Interviewer: How does a nanobody grip a site where oily side chains and exposed backbone lie among charged groups? That is the problem posed by a YcfA family protein from Halobacteria.

The target is: MAKGTFSGKEIVKVMVNSGIYEWDRTNGDHAILRWEPPADHDSDARTVPVPLHDEVNMGTLRSIAEQAGAKDFDEFCAWIKRNR

The starting nanobody is: QVQLVESGGGLVQAGGSLRLSCAASGRNSRDYAMGWFRQAPGKEREIVGAIVPFLDITYYADSVRGRVTISRDYAQNTVYLQMNSLKPEDTAVYYCAAAKRGTLLYRGDIDDIDYWGQGTQVTVSS

Structure prediction before any mutation:
């Protein structure tokens, strides 16, 4: 079954180590990650809340991937797995 | 130990279009941010644009914004630079670059680039 899920800390680590997202703050049991585009970029900033649970469920993981801008959910998961 | 091979350069008339390709290979090459830089004779190498792994985040330099598009094909491990409305000032050697961090999104610090391709010449005649 889907026992190969990730902890919130693993997700945060990969996203922050990519140099794209930064840890903005902790809000309750969530890390709030933020992408701040360069000043001359025409995109809005993004925030991605990541629950700091030991096992993030599949629905939440899909939500994180979507909010982060993942083009393909399976590739996003593989990326996390390779770099956790 | 990422290897990058550019192709698609050539001679094109002003107002024309050209698509550059960068085939990447090597361990974990899919996890790198990828970008395109260019260097005209006597000038410094400058960023053209960048794309990050697995996310829909791209960057384009002001000098090319609206005229170029970066895309990435993970099945073929290839990054493309589509250039439209080409001008003589776009004449340069274009280099593919790979970086472990997303620094390519923020004007590309060439000292932080981990791997470079050999370059492909683009010449735009009037």
């Amino acid at each position: 079954m889907a026992k190969g899920t990730f902890s919130g800390k693993e997700i945060v680590k990969v996203m922050v180590n990519s140099g794209i997202y930064e840890w903005d703050r902790t809000n309750g049991d969530h890390a709030i990650l933020r992408w701040e585009p360069p000043a001359d970029h025409d995109s809005d900033a993004r925030t991605v809340p990541v629950p700091l649970h030991d096992e993030v469920n599949m629905g939440t993981l899909r939500s994180i991937a979507e909010q982060a801008g993942a083009k393909d959910f399976d590739e996003f998961c593989a990326w996390i797995k390779r770099n956790r | 130990q990422v290897q990058l091979v550019e192709s698609g350069g050539g001679l094109v008339q002003a107002g024309g279009s050209l698509r550059l390709s960068c085939a990447a290979s090597g361990r974990n090459s899919r996890d790198y941010a990828m970008g395109w830089f260019r260097q005209a004779p006597g000038k410094e190498r400058e960023i053209v644009g960048a794309i990050v792994p697995f996310l829909d985040i791209t960057y384009y330099a002001d000098s090319v914004r609206g005229r170029v598009t970066i895309s990435r094909d993970y099945a073929q491990n290839t990054v493309y630079l589509q250039m439209n409305s080409l001008k003589p000032e776009d004449t340069a050697v274009y280099y593919c670059a790979a970086a472990k961090r997303g620094t390519l999104l923020y004007r590309g610090d060439i000292d932080d680039i981990d791997y470079w391709g050999q370059g492909t010449q683009v010449t735009v005649s009037s």

Designer: It must cover the oily parts without stranding polar groups. Every structure and outcome here is computed, with no binding measured. Numbering runs sequentially along each chain, following no antibody scheme.

Interviewer: In the binder's CDR2, F54 rests against target E75 and W79 and bonds backbone to backbone with K71; L104, in CDR3, has no lasting contact. Do F54Y and L104D weaken binding?

Designer: Predicted binding is stronger, in fact, and this mutant becomes the running best. Y54 trades target E75 for a hydrogen bond to R82. Binder R30 loses both its salt bridge to E75 and its unfavorable proximity to R82. Either mutation could be responsible.

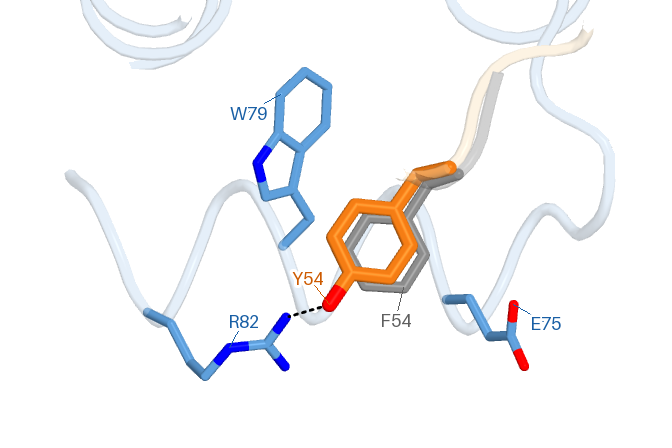
F54Y beside target E75, W79 and R82, with the old side chain gray, the new orange and the target blue. Dashes in these pictures mark polar contacts in a single prediction; the text goes by what most predictions agree on, which may be fewer bonds.

Interviewer: Binder L55 nestles among target I20, Y21, A68, G69, A70 and F76, while I57 meets target W35. How would binding shift with L55H and I57L?

Designer: It is predicted to weaken greatly. L57 touches target Y21 and W35, but H55 meets only A68, G69 and W79. Polar histidine probably suits this oily pocket poorly.

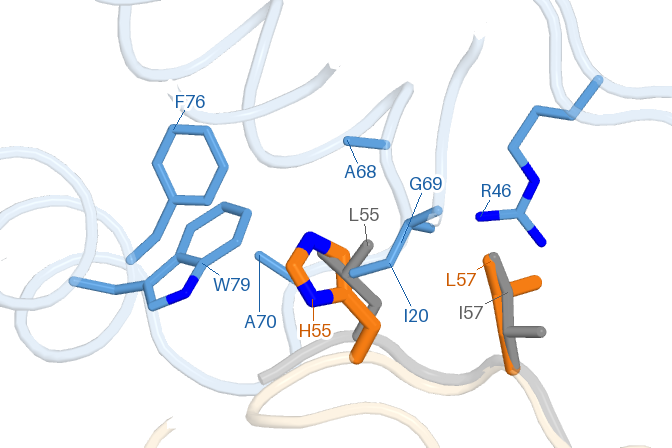
L55H and I57L near target I20, A68, F76 and W79.

Interviewer: Y54F removes the hydroxyl that bonds to target R82, and D109N alters a position without stable contacts. Is this mutant stronger?

Designer: No, it is predicted to bind about as well, so the running best stays. F54 retains target K71 and W79, suggesting the hydroxyl adds little.

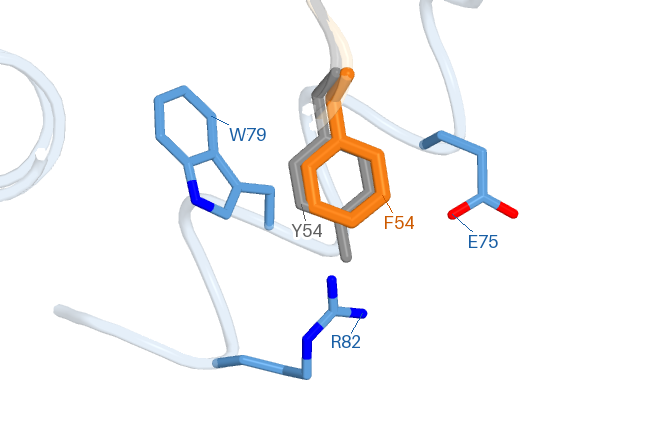
Y54F beside target E75, W79 and R82.

Interviewer: Binder I57 touches target W35; Y59 touches target P38 and hydrogen-bonds to D40. Would I57P with Y59F outcompete the running best?

Designer: No, it is expected to lose badly, with no reliable placement on the target. Proline may distort CDR2, though the missing hydroxyl could also matter.

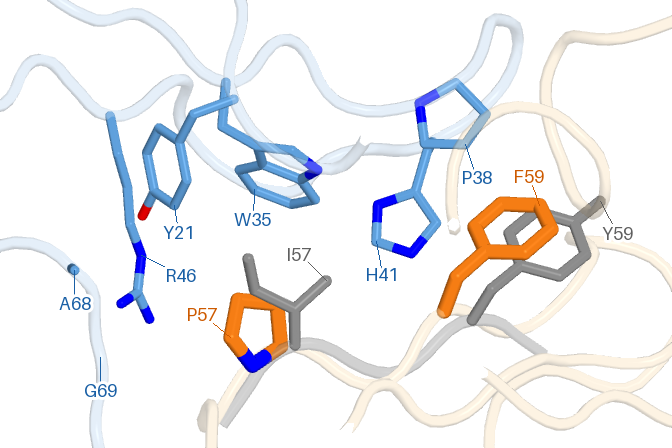
I57P and Y59F near target W35, P38 and H41.

Interviewer: Binder L55 fills the oily pocket, while Y106 hydrogen-bonds to target W35 and leans on P38. Do L55P and Y106S make a better or worse binder?

Designer: Far worse in the prediction, which finds no convincing complex. Proline could bend the loop, and serine may fall short of tyrosine's partners.

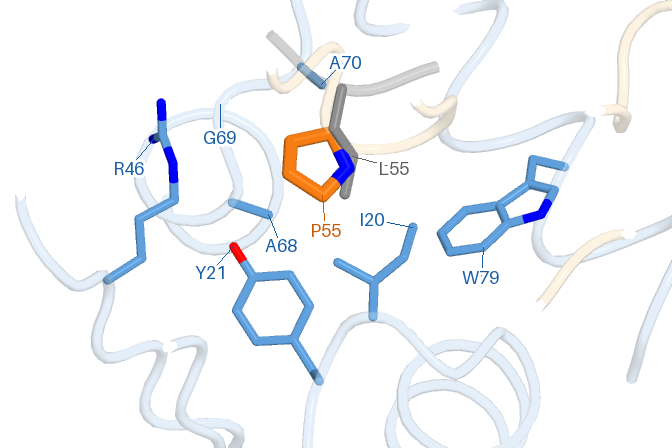
L55P among target I20, Y21, A68 and W79.

Interviewer: Binder P53 touches target I20, and R107 hydrogen-bonds to the target backbone at E36. Do P53M and R107H tighten or loosen the modelled complex?

Designer: They loosen it greatly, leaving the predicted arrangement uncertain. Losing proline's rigidity or arginine's reach might explain that.

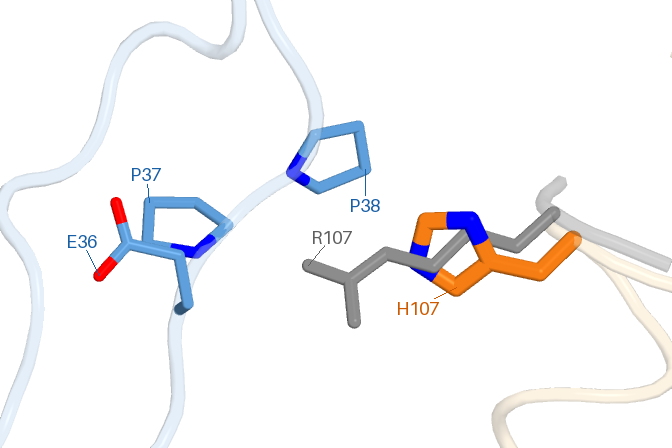
R107H near target E36, P37 and P38.

Interviewer: Binder K100 only grazes target S18. Does K100R, paired with I57P beside target W35, weaken binding?

Designer: Yes, predicted binding is much weaker, with no dependable geometry. Both mutants containing I57P fare badly, casting suspicion on proline without isolating it.

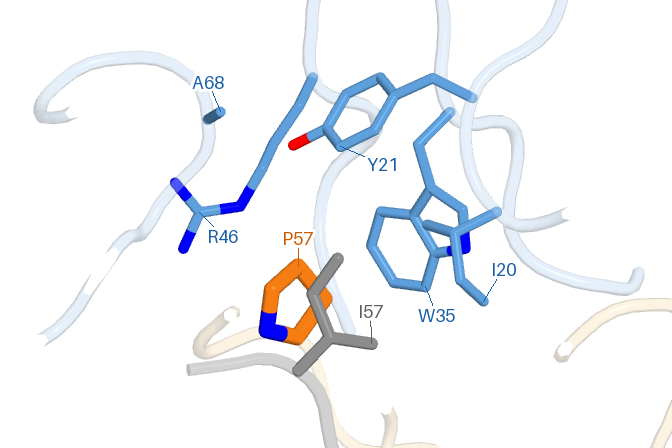
I57P near target Y21, W35 and R46.

Interviewer: Binder R101 lies against target G19, and Y106 against target W35 and P38. How would binding shift with R101S and Y106S?

Designer: It is expected to weaken sharply, and no clear binding mode emerges. Two small serines probably leave CDR3 covering too little surface.

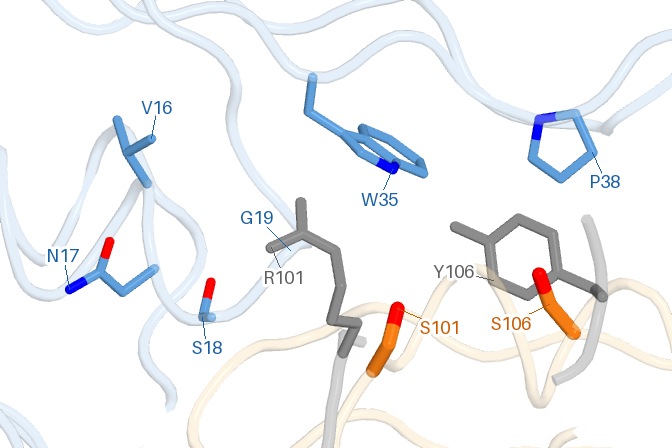
R101S and Y106S near target N17, G19, W35 and P38.

Interviewer: Binder Y59 contacts target P38 and D40, and R107 bonds to target E36's backbone. Is the mutant with Y59F and R107D stronger?

Designer: No, it is predicted to be far weaker, its position unresolved. Aspartate may be repelled by this acidic stretch of the target.

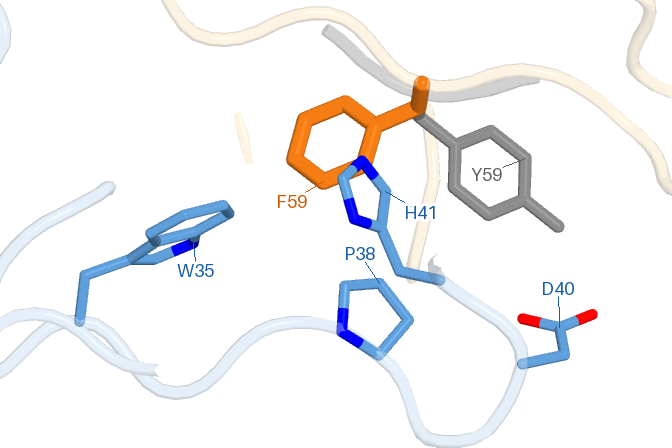
Y59F beside target W35, P38, D40 and H41.

Interviewer: Binder Y54 lays its ring on target W79, as Y59 does on target P38. Would Y54N with Y59S outcompete the running best?

Designer: No, the prediction has it losing heavily, without a credible fit. Replacing both rings with small polar groups probably sacrifices too much packing.

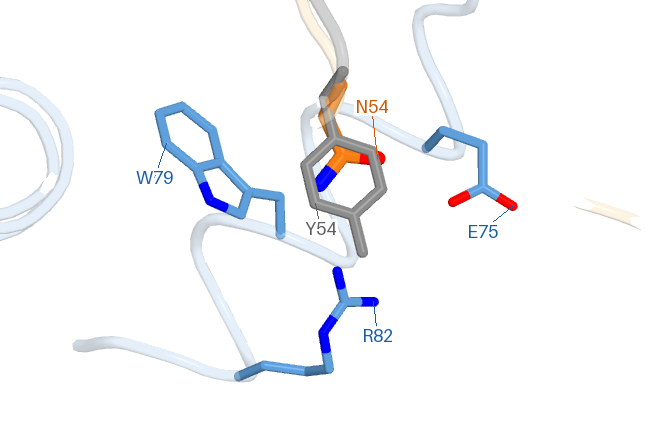
Y54N beside target E75, W79 and R82.

Interviewer: Binder G102 pairs its backbone with target S18, while Y106 engages target W35 and P38. Are G102Y and Y106R for better or worse?

Designer: For better, by prediction, and both join the running best. Y102 keeps the backbone bond and covers target G19 and I20; binder T103 also reaches G19. R106 retains only target P38, and some CDR2 contacts disappear. The newly covered surface plausibly outweighs those losses, though neither mutation is isolated.

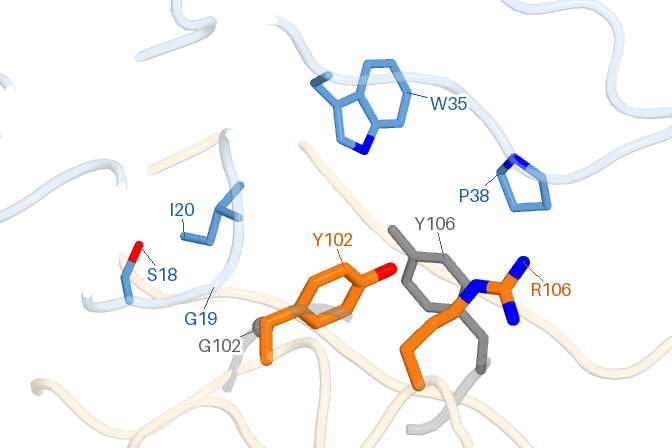
G102Y and Y106R near target S18, G19, I20, W35 and P38.

Interviewer: Binder D31 touches target W79, salt-bridges R82 and hydrogen-bonds to N83; Y54 shares the first two partners. Do D31E and Y54W tighten or loosen the complex?

Designer: The modelled complex loosens severely, leaving no trustworthy contacts. Two larger side chains may crowd this target helix.

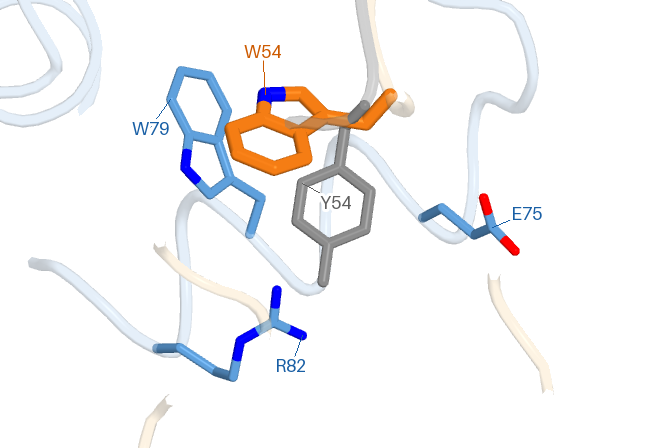
Y54W beside target E75, W79 and R82.

Interviewer: D31L removes the charge facing target R82, and L55H replaces the pocket leucine. Is this a weaker binder?

Designer: Yes, far weaker as computed, with no settled orientation. An oily group at a polar spot and a polar group at an oily spot could both hurt.

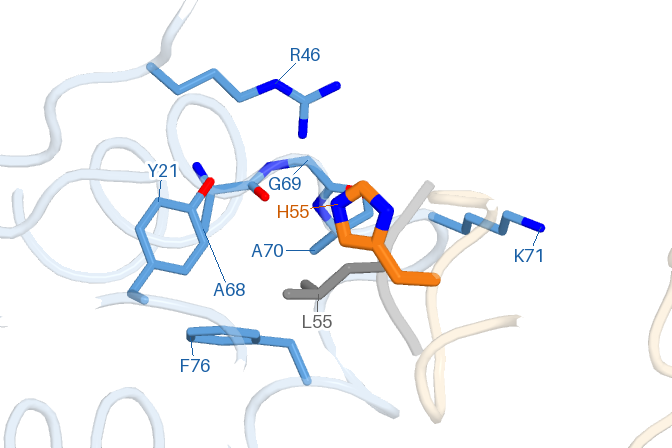
L55H, overlaid on the earlier design's pose, near target Y21, A68, A70 and F76.

Interviewer: Binder Y54 now contacts target K71, E75, W79 and R82, while D104 has no regular partner. How would binding shift with Y54D and D104P?

Designer: Predicted binding drops steeply, and the interface is undefined. Aspartate loses the ring and may repel target E75; proline might also strain CDR3.

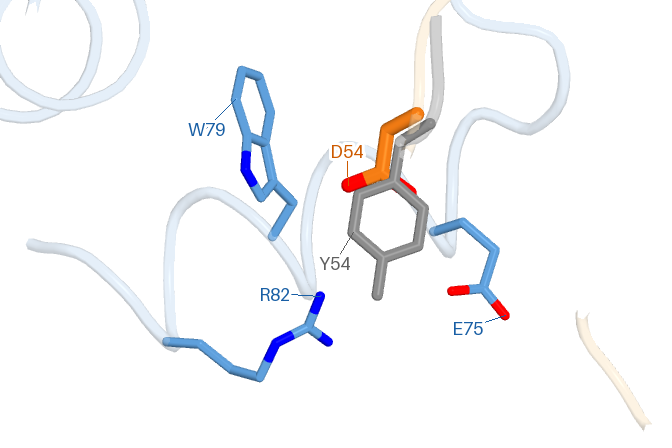
Y54D beside target E75, W79 and R82.

Interviewer: Binder D31 pairs with target R82, and R106 rests on target P38. Do D31N and R106N give a stronger binder?

Designer: No, a much weaker one is predicted, which cannot be placed with confidence. Asparagine cannot form the salt bridge at 31 and may be too short at 106.

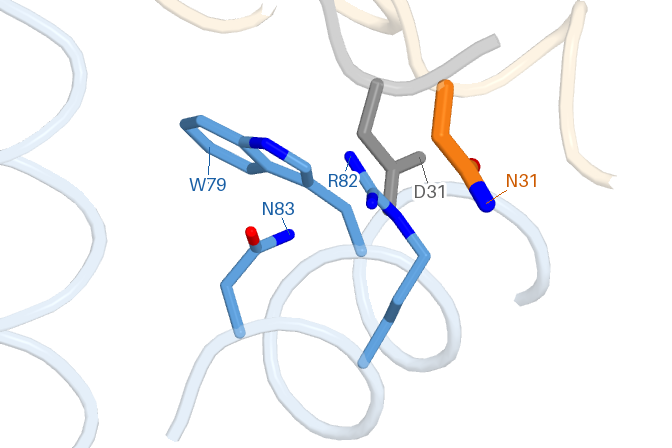
D31N beside target W79, R82 and N83.

Interviewer: Binder Y102 covers target G19 and I20, with R106 on target P38. Would Y102R with R106K outcompete the running best?

Designer: No, it is expected to fall far behind. K106 keeps target P38. R102 hydrogen-bonds to the target backbone at G19 and I20 but loses S18, while binder R101 and T103 lose contacts too. That suggests CDR3 sits less snugly.

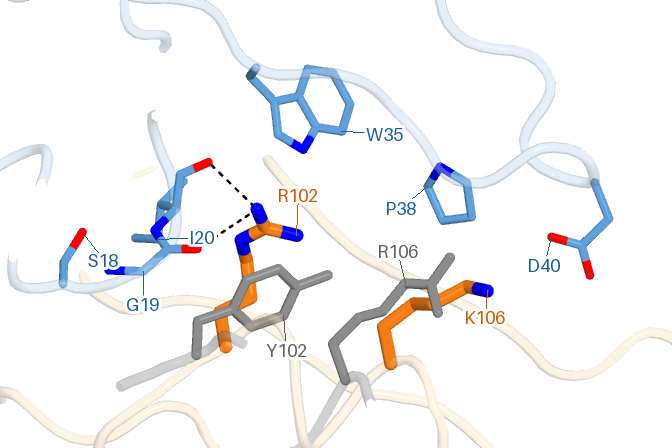
Y102R and R106K near target S18, G19, I20 and P38.

Interviewer: Binder A33 has no persistent contact, and Y59 leans on target P38. Do A33S and Y59I make a better or worse binder?

Designer: A better one, as modelled, so both are carried forward. I59 touches target P38 and H41, and the binder backbone gains hydrogen bonds from D56 to target R46 and from Y60 to target H41. Compact, branched isoleucine may let CDR2 settle closer, though S33 could contribute indirectly.

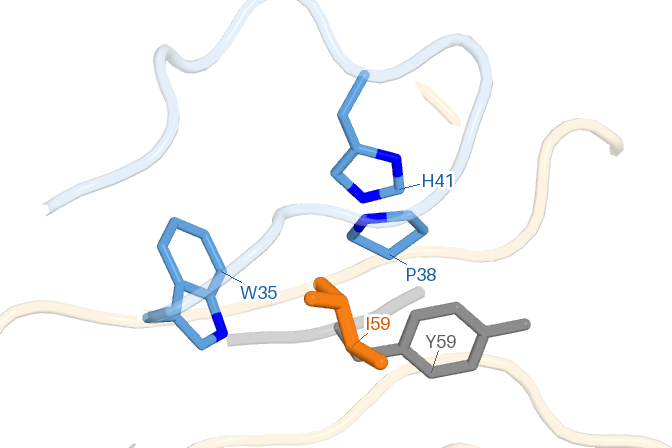
Y59I beside target W35, P38 and H41.

Interviewer: Binder D56 salt-bridges target R46 and contacts G69 and K71; R106 now also hydrogen-bonds to the target backbone at E36 and P37. Do D56T and R106Y tighten or loosen the complex?

Designer: They loosen the modelled complex considerably. T56 keeps the backbone bonds but loses the salt bridge, and Y106 retains only target P38. Either loss could account for it.

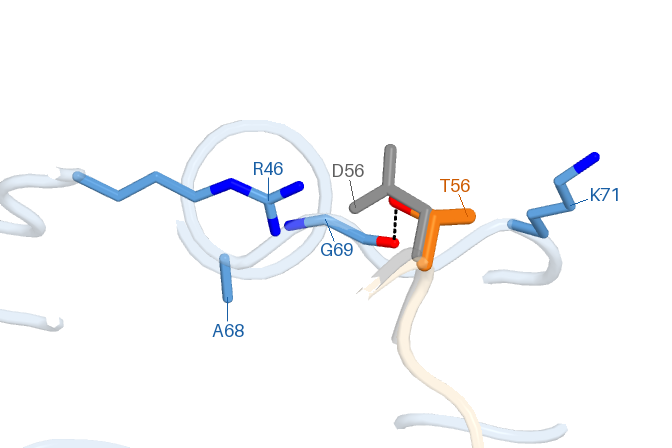
D56T among target R46, A68, G69 and K71.

Interviewer: Which design comes out best overall?

Designer: The one carrying A33S, F54Y, Y59I, G102Y, L104D and Y106R. It is predicted to bind far better than the start, with a confidently modelled interface.

Its sequence is: QVQLVESGGGLVQAGGSLRLSCAASGRNSRDYSMGWFRQAPGKEREIVGAIVPYLDITIYADSVRGRVTISRDYAQNTVYLQMNSLKPEDTAVYYCAAAKRYTDLRRGDIDDIDYWGQGTQVTVSS

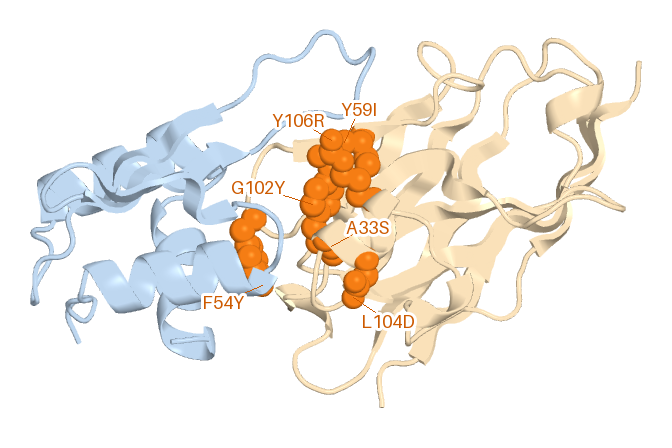
The final complex, with the target pale blue, the binder pale orange and the changed side chains as orange spheres.

Interviewer: What does this target want from a binder?

Designer: The predictions favor an interface centered on CDR2: an aromatic ring at 54 against target W79, leucine at 55 in the oily pocket, aspartate at 56 facing target R46, and isoleucines at 57 and 59 against target W35, P38 and H41. Around that, they favor aspartate at 31 for target R82, tyrosine at 102 over target G19 and I20, and arginine at 106 reaching the target backbone.

Because the mutations come in pairs, individual preferences remain inferences. Still, the predictions argue against proline at binder positions 55 or 57, histidine in the pocket, small polar replacements at 54 or 106, and removing the charges that pair with the target's arginines.